# Fitting a nanobody to a charged helical surface

How does a protein grip a surface crowded with charges? Water already serves those charges well, so a binder must repay the water it displaces with suitable partners, while fitting the nonpolar side chains in between. That is our problem on the helices of SH3 domain-binding glutamic acid-rich-like protein.

Here is the target: MSTIRVYYTSVTGSREVKQRQSEVIKILDVNRMKYELIDVSVSENLLQEMREKAGNPTAIPPQIFNGEDYCGDSKMLYEATENEEVWKFLKMASIEKPAREEIAA

And here is our starting nanobody: EVQLVESGGGLVQPGGSLRLSCAASGFTFSKSLMSWVRQAPGKGLEWVATISGRGRFIDYVDSVKGRFTISRDNAKKSLYLQMNSLRAEDTAVYYCAKREFFYGLPDYRGQGTLVTVSS

Every structure and outcome here is computed by a model, not measured. Numbering runs sequentially along each chain, without an antibody scheme. Each step makes substitutions in the binder and is compared with the current lead, the best design so far.

## G53K/G104S

We begin with two glycines. The backbone of G53, in the binder's CDR2 loop, hydrogen-bonds to target E82, while G104, in CDR3, grazes target Q19. Predicted binding deteriorates sharply versus the current lead. No reliable pose emerges, so we can only suspect that one or both sites lack room for a side chain.

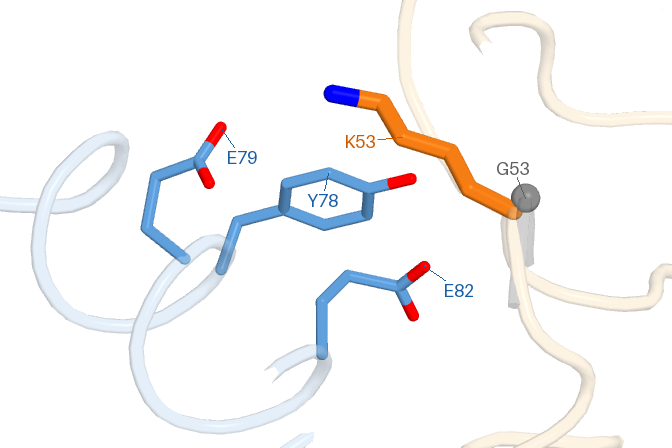
G53K is overlaid on the earlier pose near target Y78, E79 and E82, with the old side chain gray, the new orange and target residues blue. Throughout, dashed lines are the polar contacts of just the one model drawn; a bond that most other predictions lack is treated as absent in the text.

## L105V

Binder L105, in CDR3, just brushes target R15. The computed verdict on binding is steady, and we keep the current lead. Valine brushes target Q19 instead, suggesting that neither nonpolar side chain contributes much here.

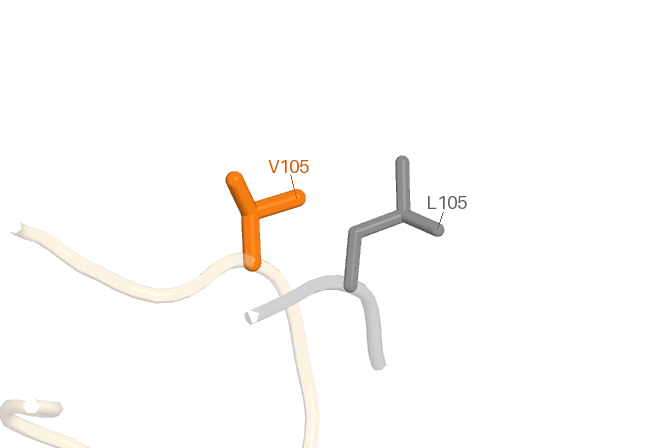
L105V is shown with no target residue close enough to draw.

## D59A/F101V

Binder D59 forms a salt bridge with target K26, and binder F101 lies against target E16, Q19 and R20. Modelling this pair suggests poorer binding. The variant cannot be placed with confidence, and either the missing charge or the smaller side chain at 101 could be responsible.

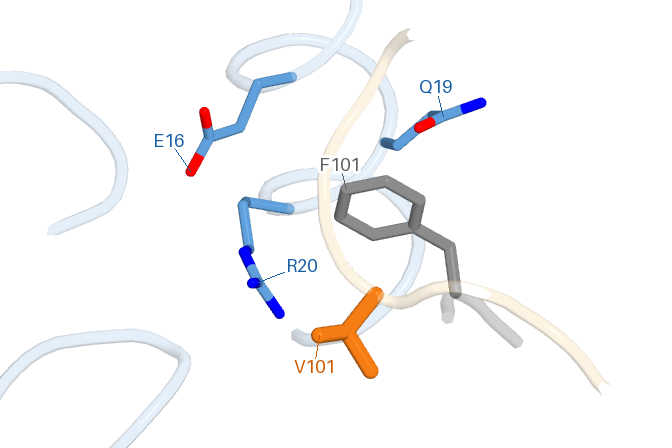
F101V is overlaid on the earlier pose beside target E16, Q19 and R20.

## S52K/Y103F

Binder S52 nestles against target Y78 and hydrogen-bonds to E82, while binder Y103 leans on target K26. Against the current lead, this variant is predicted to lose heavily on binding. Its pose is uncertain. Lysine may crowd the serine's niche, although we have also removed the tyrosine's hydroxyl.

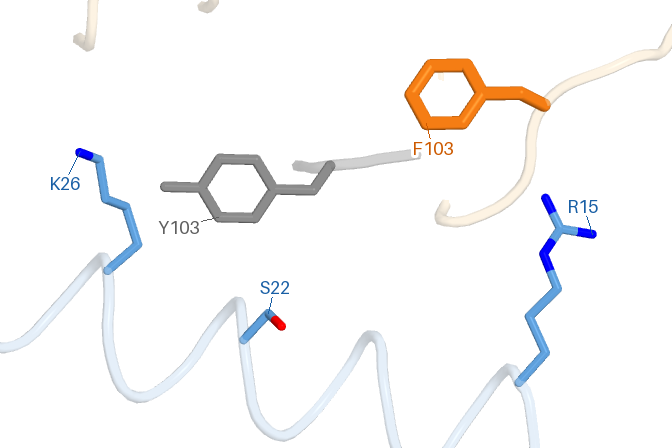
Y103F is overlaid on the earlier pose near target R15, S22 and K26.

## R56Q/F57E

In CDR2, R56 touches target E82 and pairs with E84, while its neighbour F57 covers target K26, I27, V30 and T81. Expected binding falls far below the current lead's, with no dependable pose. Removing a positive charge near glutamates and putting a carboxylate on a largely nonpolar patch could both be costly.

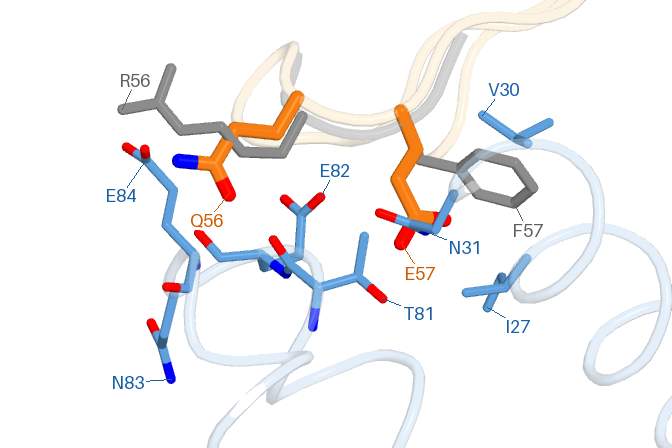
R56Q/F57E is overlaid on the earlier pose near target I27, V30, E82 and E84.

## S52R/F57D

Recall that binder S52 meets target Y78 and E82, and binder F57 covers the patch around target I27. The modelled verdict on binding is much worse, and no clear pose results. Arginine could complement E82 in principle, but its bulk, or the cost of stripping water from aspartate, may outweigh that attraction.

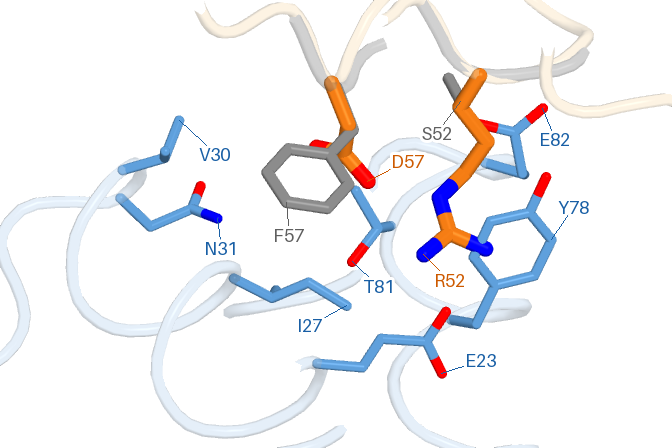
S52R/F57D is overlaid on the earlier pose near target I27, V30, Y78 and E82.

## F57V/G104L

Now binder F57, over target I27 and V30, shrinks, while binder G104, beside target Q19, grows. The calculation suggests weaker binding, so the starting design remains our lead. Without a trustworthy pose, we cannot tell whether valine reaches too little or leucine disturbs CDR3.

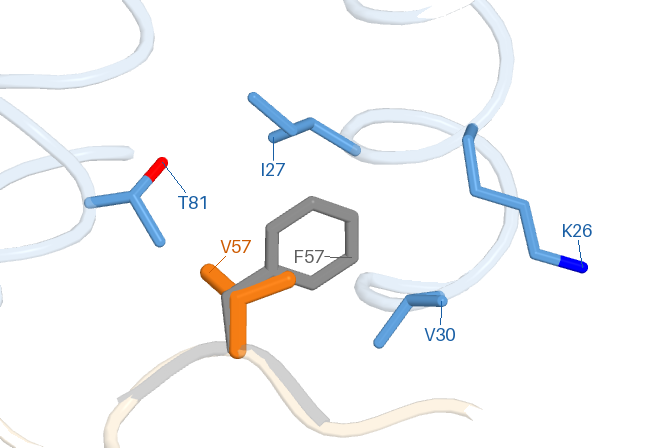
F57V is overlaid on the earlier pose beside target K26, I27, V30 and T81.

## F57L/I58L

Here leucine replaces both binder F57, on that same patch, and I58, which has no lasting target contact. Against the current lead, the pair is predicted to win on binding by a wide margin, and we carry both forward.

Binder L57 rests against target I27 and V30. Binder L58 meets the target's tail, touching I103 and A104 and forming a backbone-to-backbone hydrogen bond with A105. Leucine may fit the patch better, or the change at 58 may help, but this step cannot separate them.

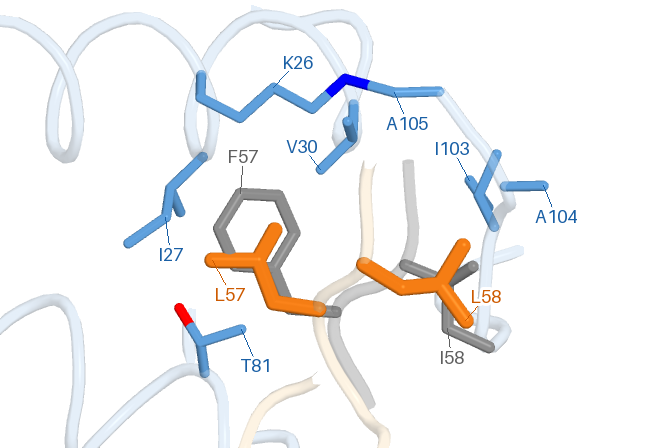
F57L/I58L is shown with target I27, V30, I103, A104 and A105.

## L33I/R99T

L33, in CDR1, sits against target Y78, while R99, in CDR3, has no consistent target partner. Predicted binding improves over the current lead, and both substitutions stay.

I33 keeps the Y78 contact, and T99 still has no partner. Elsewhere, binder Y103 gains contact and a backbone hydrogen bond with target Q19, binder L105 settles against target R15, and binder F101 leaves target R20. The benefit may therefore be indirect, through a repositioned CDR3.

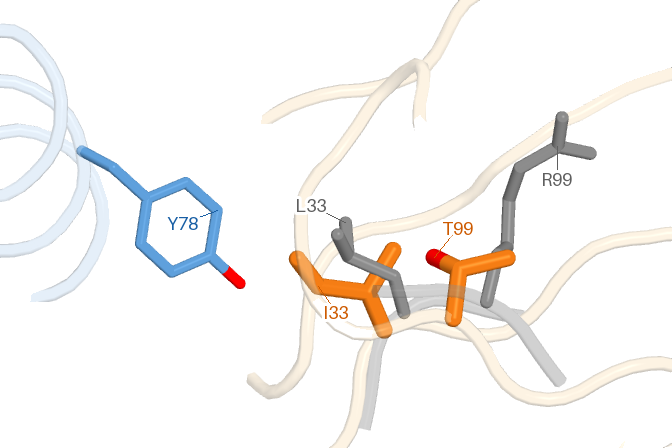
L33I/R99T is shown with target Y78.

## R56N/L58Y

Binder R56 now spans target T81, E82 and E84, forming a salt bridge with the last. Binder L58 only skims target K26 in this lead, so its tail contacts have not persisted. The computed binding verdict is much worse.

N56 makes just a hydrogen bond to the target's T81 backbone, and Y58 still skims K26. Binder R54 takes over the bridge to target E84 but gives up its bond to N83. Losing arginine's reach at 56 is a plausible cause, though the tyrosine may contribute.

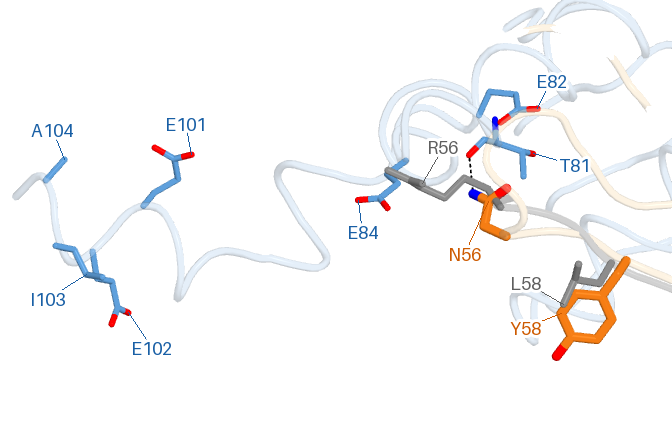
R56N/L58Y is shown with target T81, E82, E84 and E101 through A104.

## F101P/F102L

In CDR3, F101 contacts target E16 and Q19, and F102 contacts target E23. Modelling the substitutions points to poorer binding. P101 shifts to Q19 and R20, and L102 adds a backbone hydrogen bond to E23, but binder Y103 loses its hold on Q19. Proline's rigid backbone may be reshaping the loop.

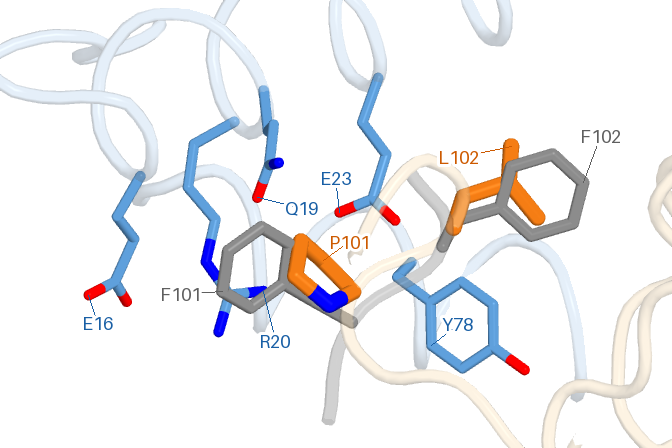
F101P/F102L is shown with target E16, Q19, R20, E23 and Y78.

## D59K/Y103H

Binder D59 pairs with target K26, while binder Y103 stretches along target Q19, S22, E23 and K26. Against the current lead, this variant is expected to lose badly on binding. No convincing pose is found. Lysine facing lysine probably repels, and the smaller histidine may cover less of the helix.

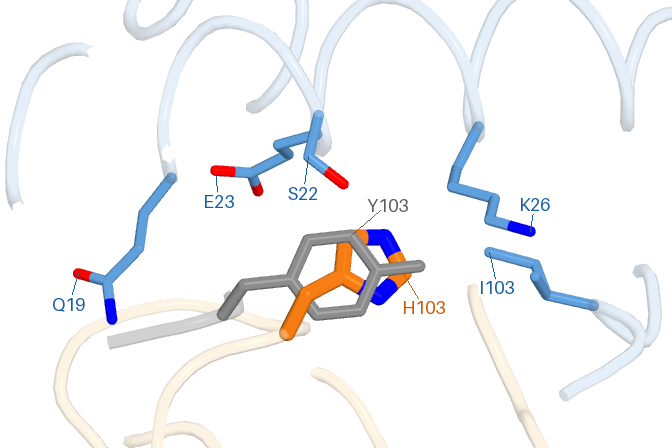
Y103H is shown with target Q19, S22, E23, K26 and I103.

## L105D

We return to binder L105, now lying against target R15. Modelled binding improves over the current lead, and we carry aspartate forward.

D105 forms a salt bridge with R15 and a hydrogen bond to target Q19, while binder F101 regains target R20. This substitution comes alone, so it earns the credit. Valine made no appreciable difference earlier, which suggests that polar partners matter more here than nonpolar shape.

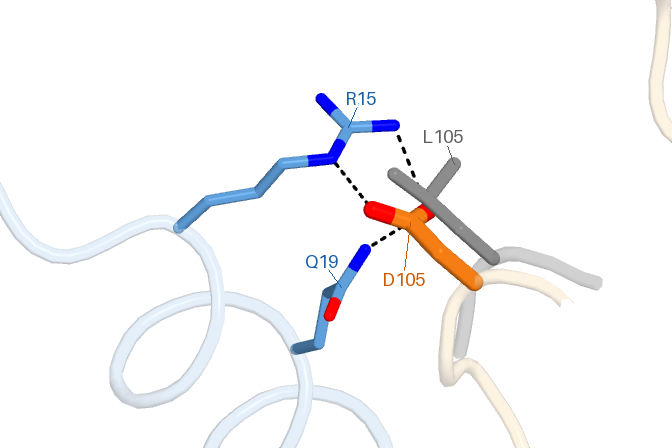
L105D is shown with target R15 and Q19.

## R54K/F102T

Binder R54 hydrogen-bonds to target E82 and N83, and binder F102 rests on target E23. The calculation suggests far poorer binding. Yet K54 and T102 keep those partners, losing only a hydrogen bond to the E82 backbone, and binder L57 gains target V30. The contacts hardly explain so large a drop.

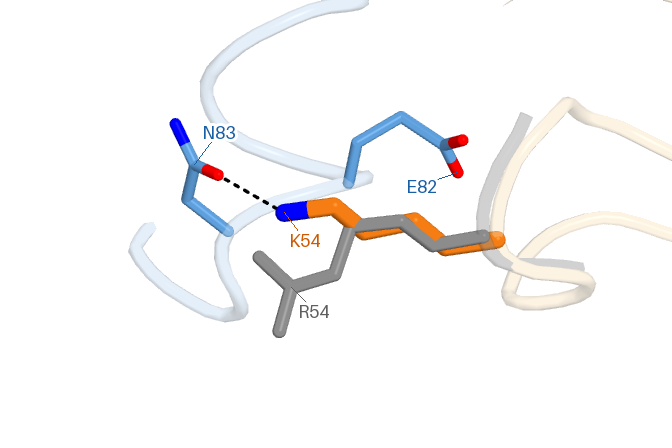
R54K is shown with target E82 and N83.

## R54N/Y103N

Asparagine now replaces both binder R54, beside target E82 and N83, and binder Y103, along the target helix from Q19 to K26. Against the current lead, we get a large predicted loss in binding.

N54 holds E82 but not N83, N103 has no stable contact, and binder R56 lifts away from target T81 and E82. Losing the tyrosine's broad surface probably accounts for part of the damage.

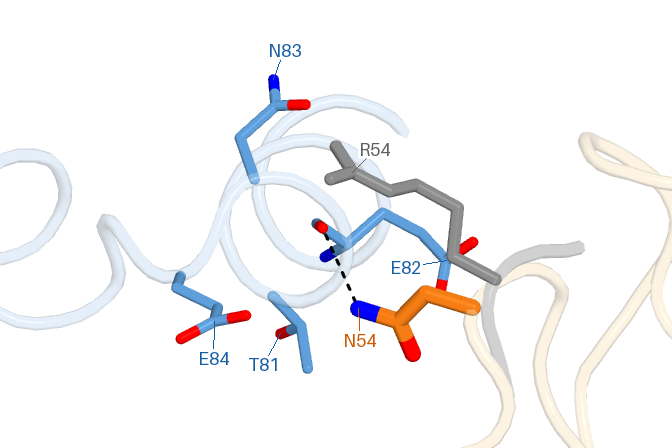
R54N is shown with target T81, E82, N83 and E84.

## R54N/F101K

The same substitution at binder R54 comes with lysine in place of F101, which covers target E16, Q19 and R20. Computed binding deteriorates versus the current lead.

K101 keeps those neighbours, but N54 again misses target N83, binder R56 again loosens, and binder G53 loses its backbone bond to target Y78. The repetition hints that R54 helps organize CDR2, although it is never changed alone.

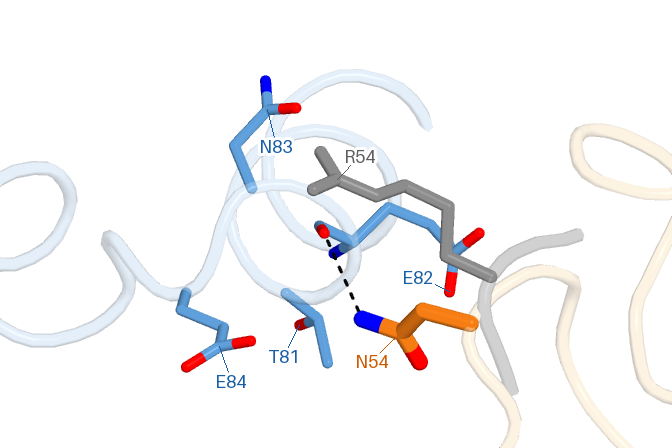
R54N appears in this variant beside target T81, E82, N83 and E84.

## G104Y

Binder G104 makes only glancing contact with target Q19. The predicted verdict on binding is worse. Tyrosine's contact is just as slight, so the contacts offer no explanation. The loop may need glycine's backbone freedom, which would also fit the losses in the pairs containing serine and leucine here.

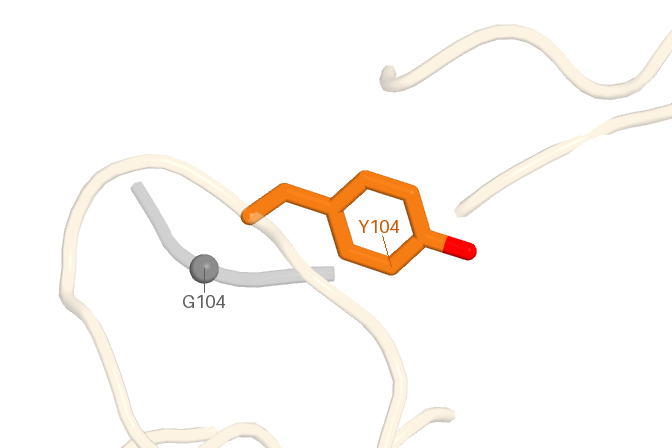
G104Y is shown with the old binder overlaid on the new pose and no target residue close enough to draw.

## T99R/F101Q

Binder T99 has no regular target contact, while binder F101 lies across target E16, Q19 and R20. Modelling suggests essentially unchanged binding, so the current lead stays.

R99 finds no partner, Q101 retains only R20, and binder Y103 loses its backbone bond to Q19. These thinner contacts do not explain the tie, but a ring at 101 seems dispensable, at least in this pairing.

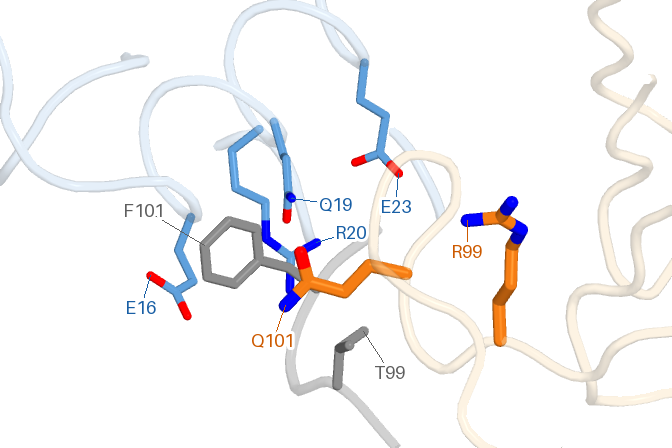
T99R/F101Q is shown with target E16, Q19, R20 and E23.

## L33I/F57L/I58L/R99T/L105D

Together, these substitutions give our best design, with a confidently modelled interface and far better predicted binding than the start.

Here is its sequence: EVQLVESGGGLVQPGGSLRLSCAASGFTFSKSIMSWVRQAPGKGLEWVATISGRGRLLDYVDSVKGRFTISRDNAKKSLYLQMNSLRAEDTAVYYCAKTEFFYGDPDYRGQGTLVTVSS

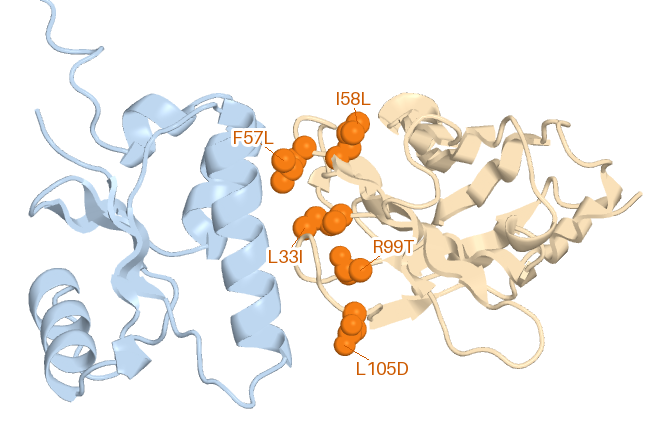
The whole complex shows the target in pale blue and the binder in pale orange, with side chains that differ from the start as orange spheres.

So what does this target want? The predictions favor charges matched locally: binder aspartates at 59 and 105 facing target K26 and R15, and binder arginines at 54 and 56 along target E82 to E84. The evidence is cleanest for D105, since most other substitutions come in pairs.

Between those charges, they favor fitted nonpolar surfaces, with binder I33 on target Y78, binder L57 on target I27, and the binder's F102 and Y103 rings along the helix around target E23. Binder position 101 appears to allow some variation, while L58 and T99 belong to winning pairs without lasting contacts of their own.

Finally, the predictions favor keeping the binder small at S52, G53 and G104. They argue against long, positively charged side chains at 52 and 53, an acid at 57, a lysine at 59, a shortened side chain at 103, and bulk at 104.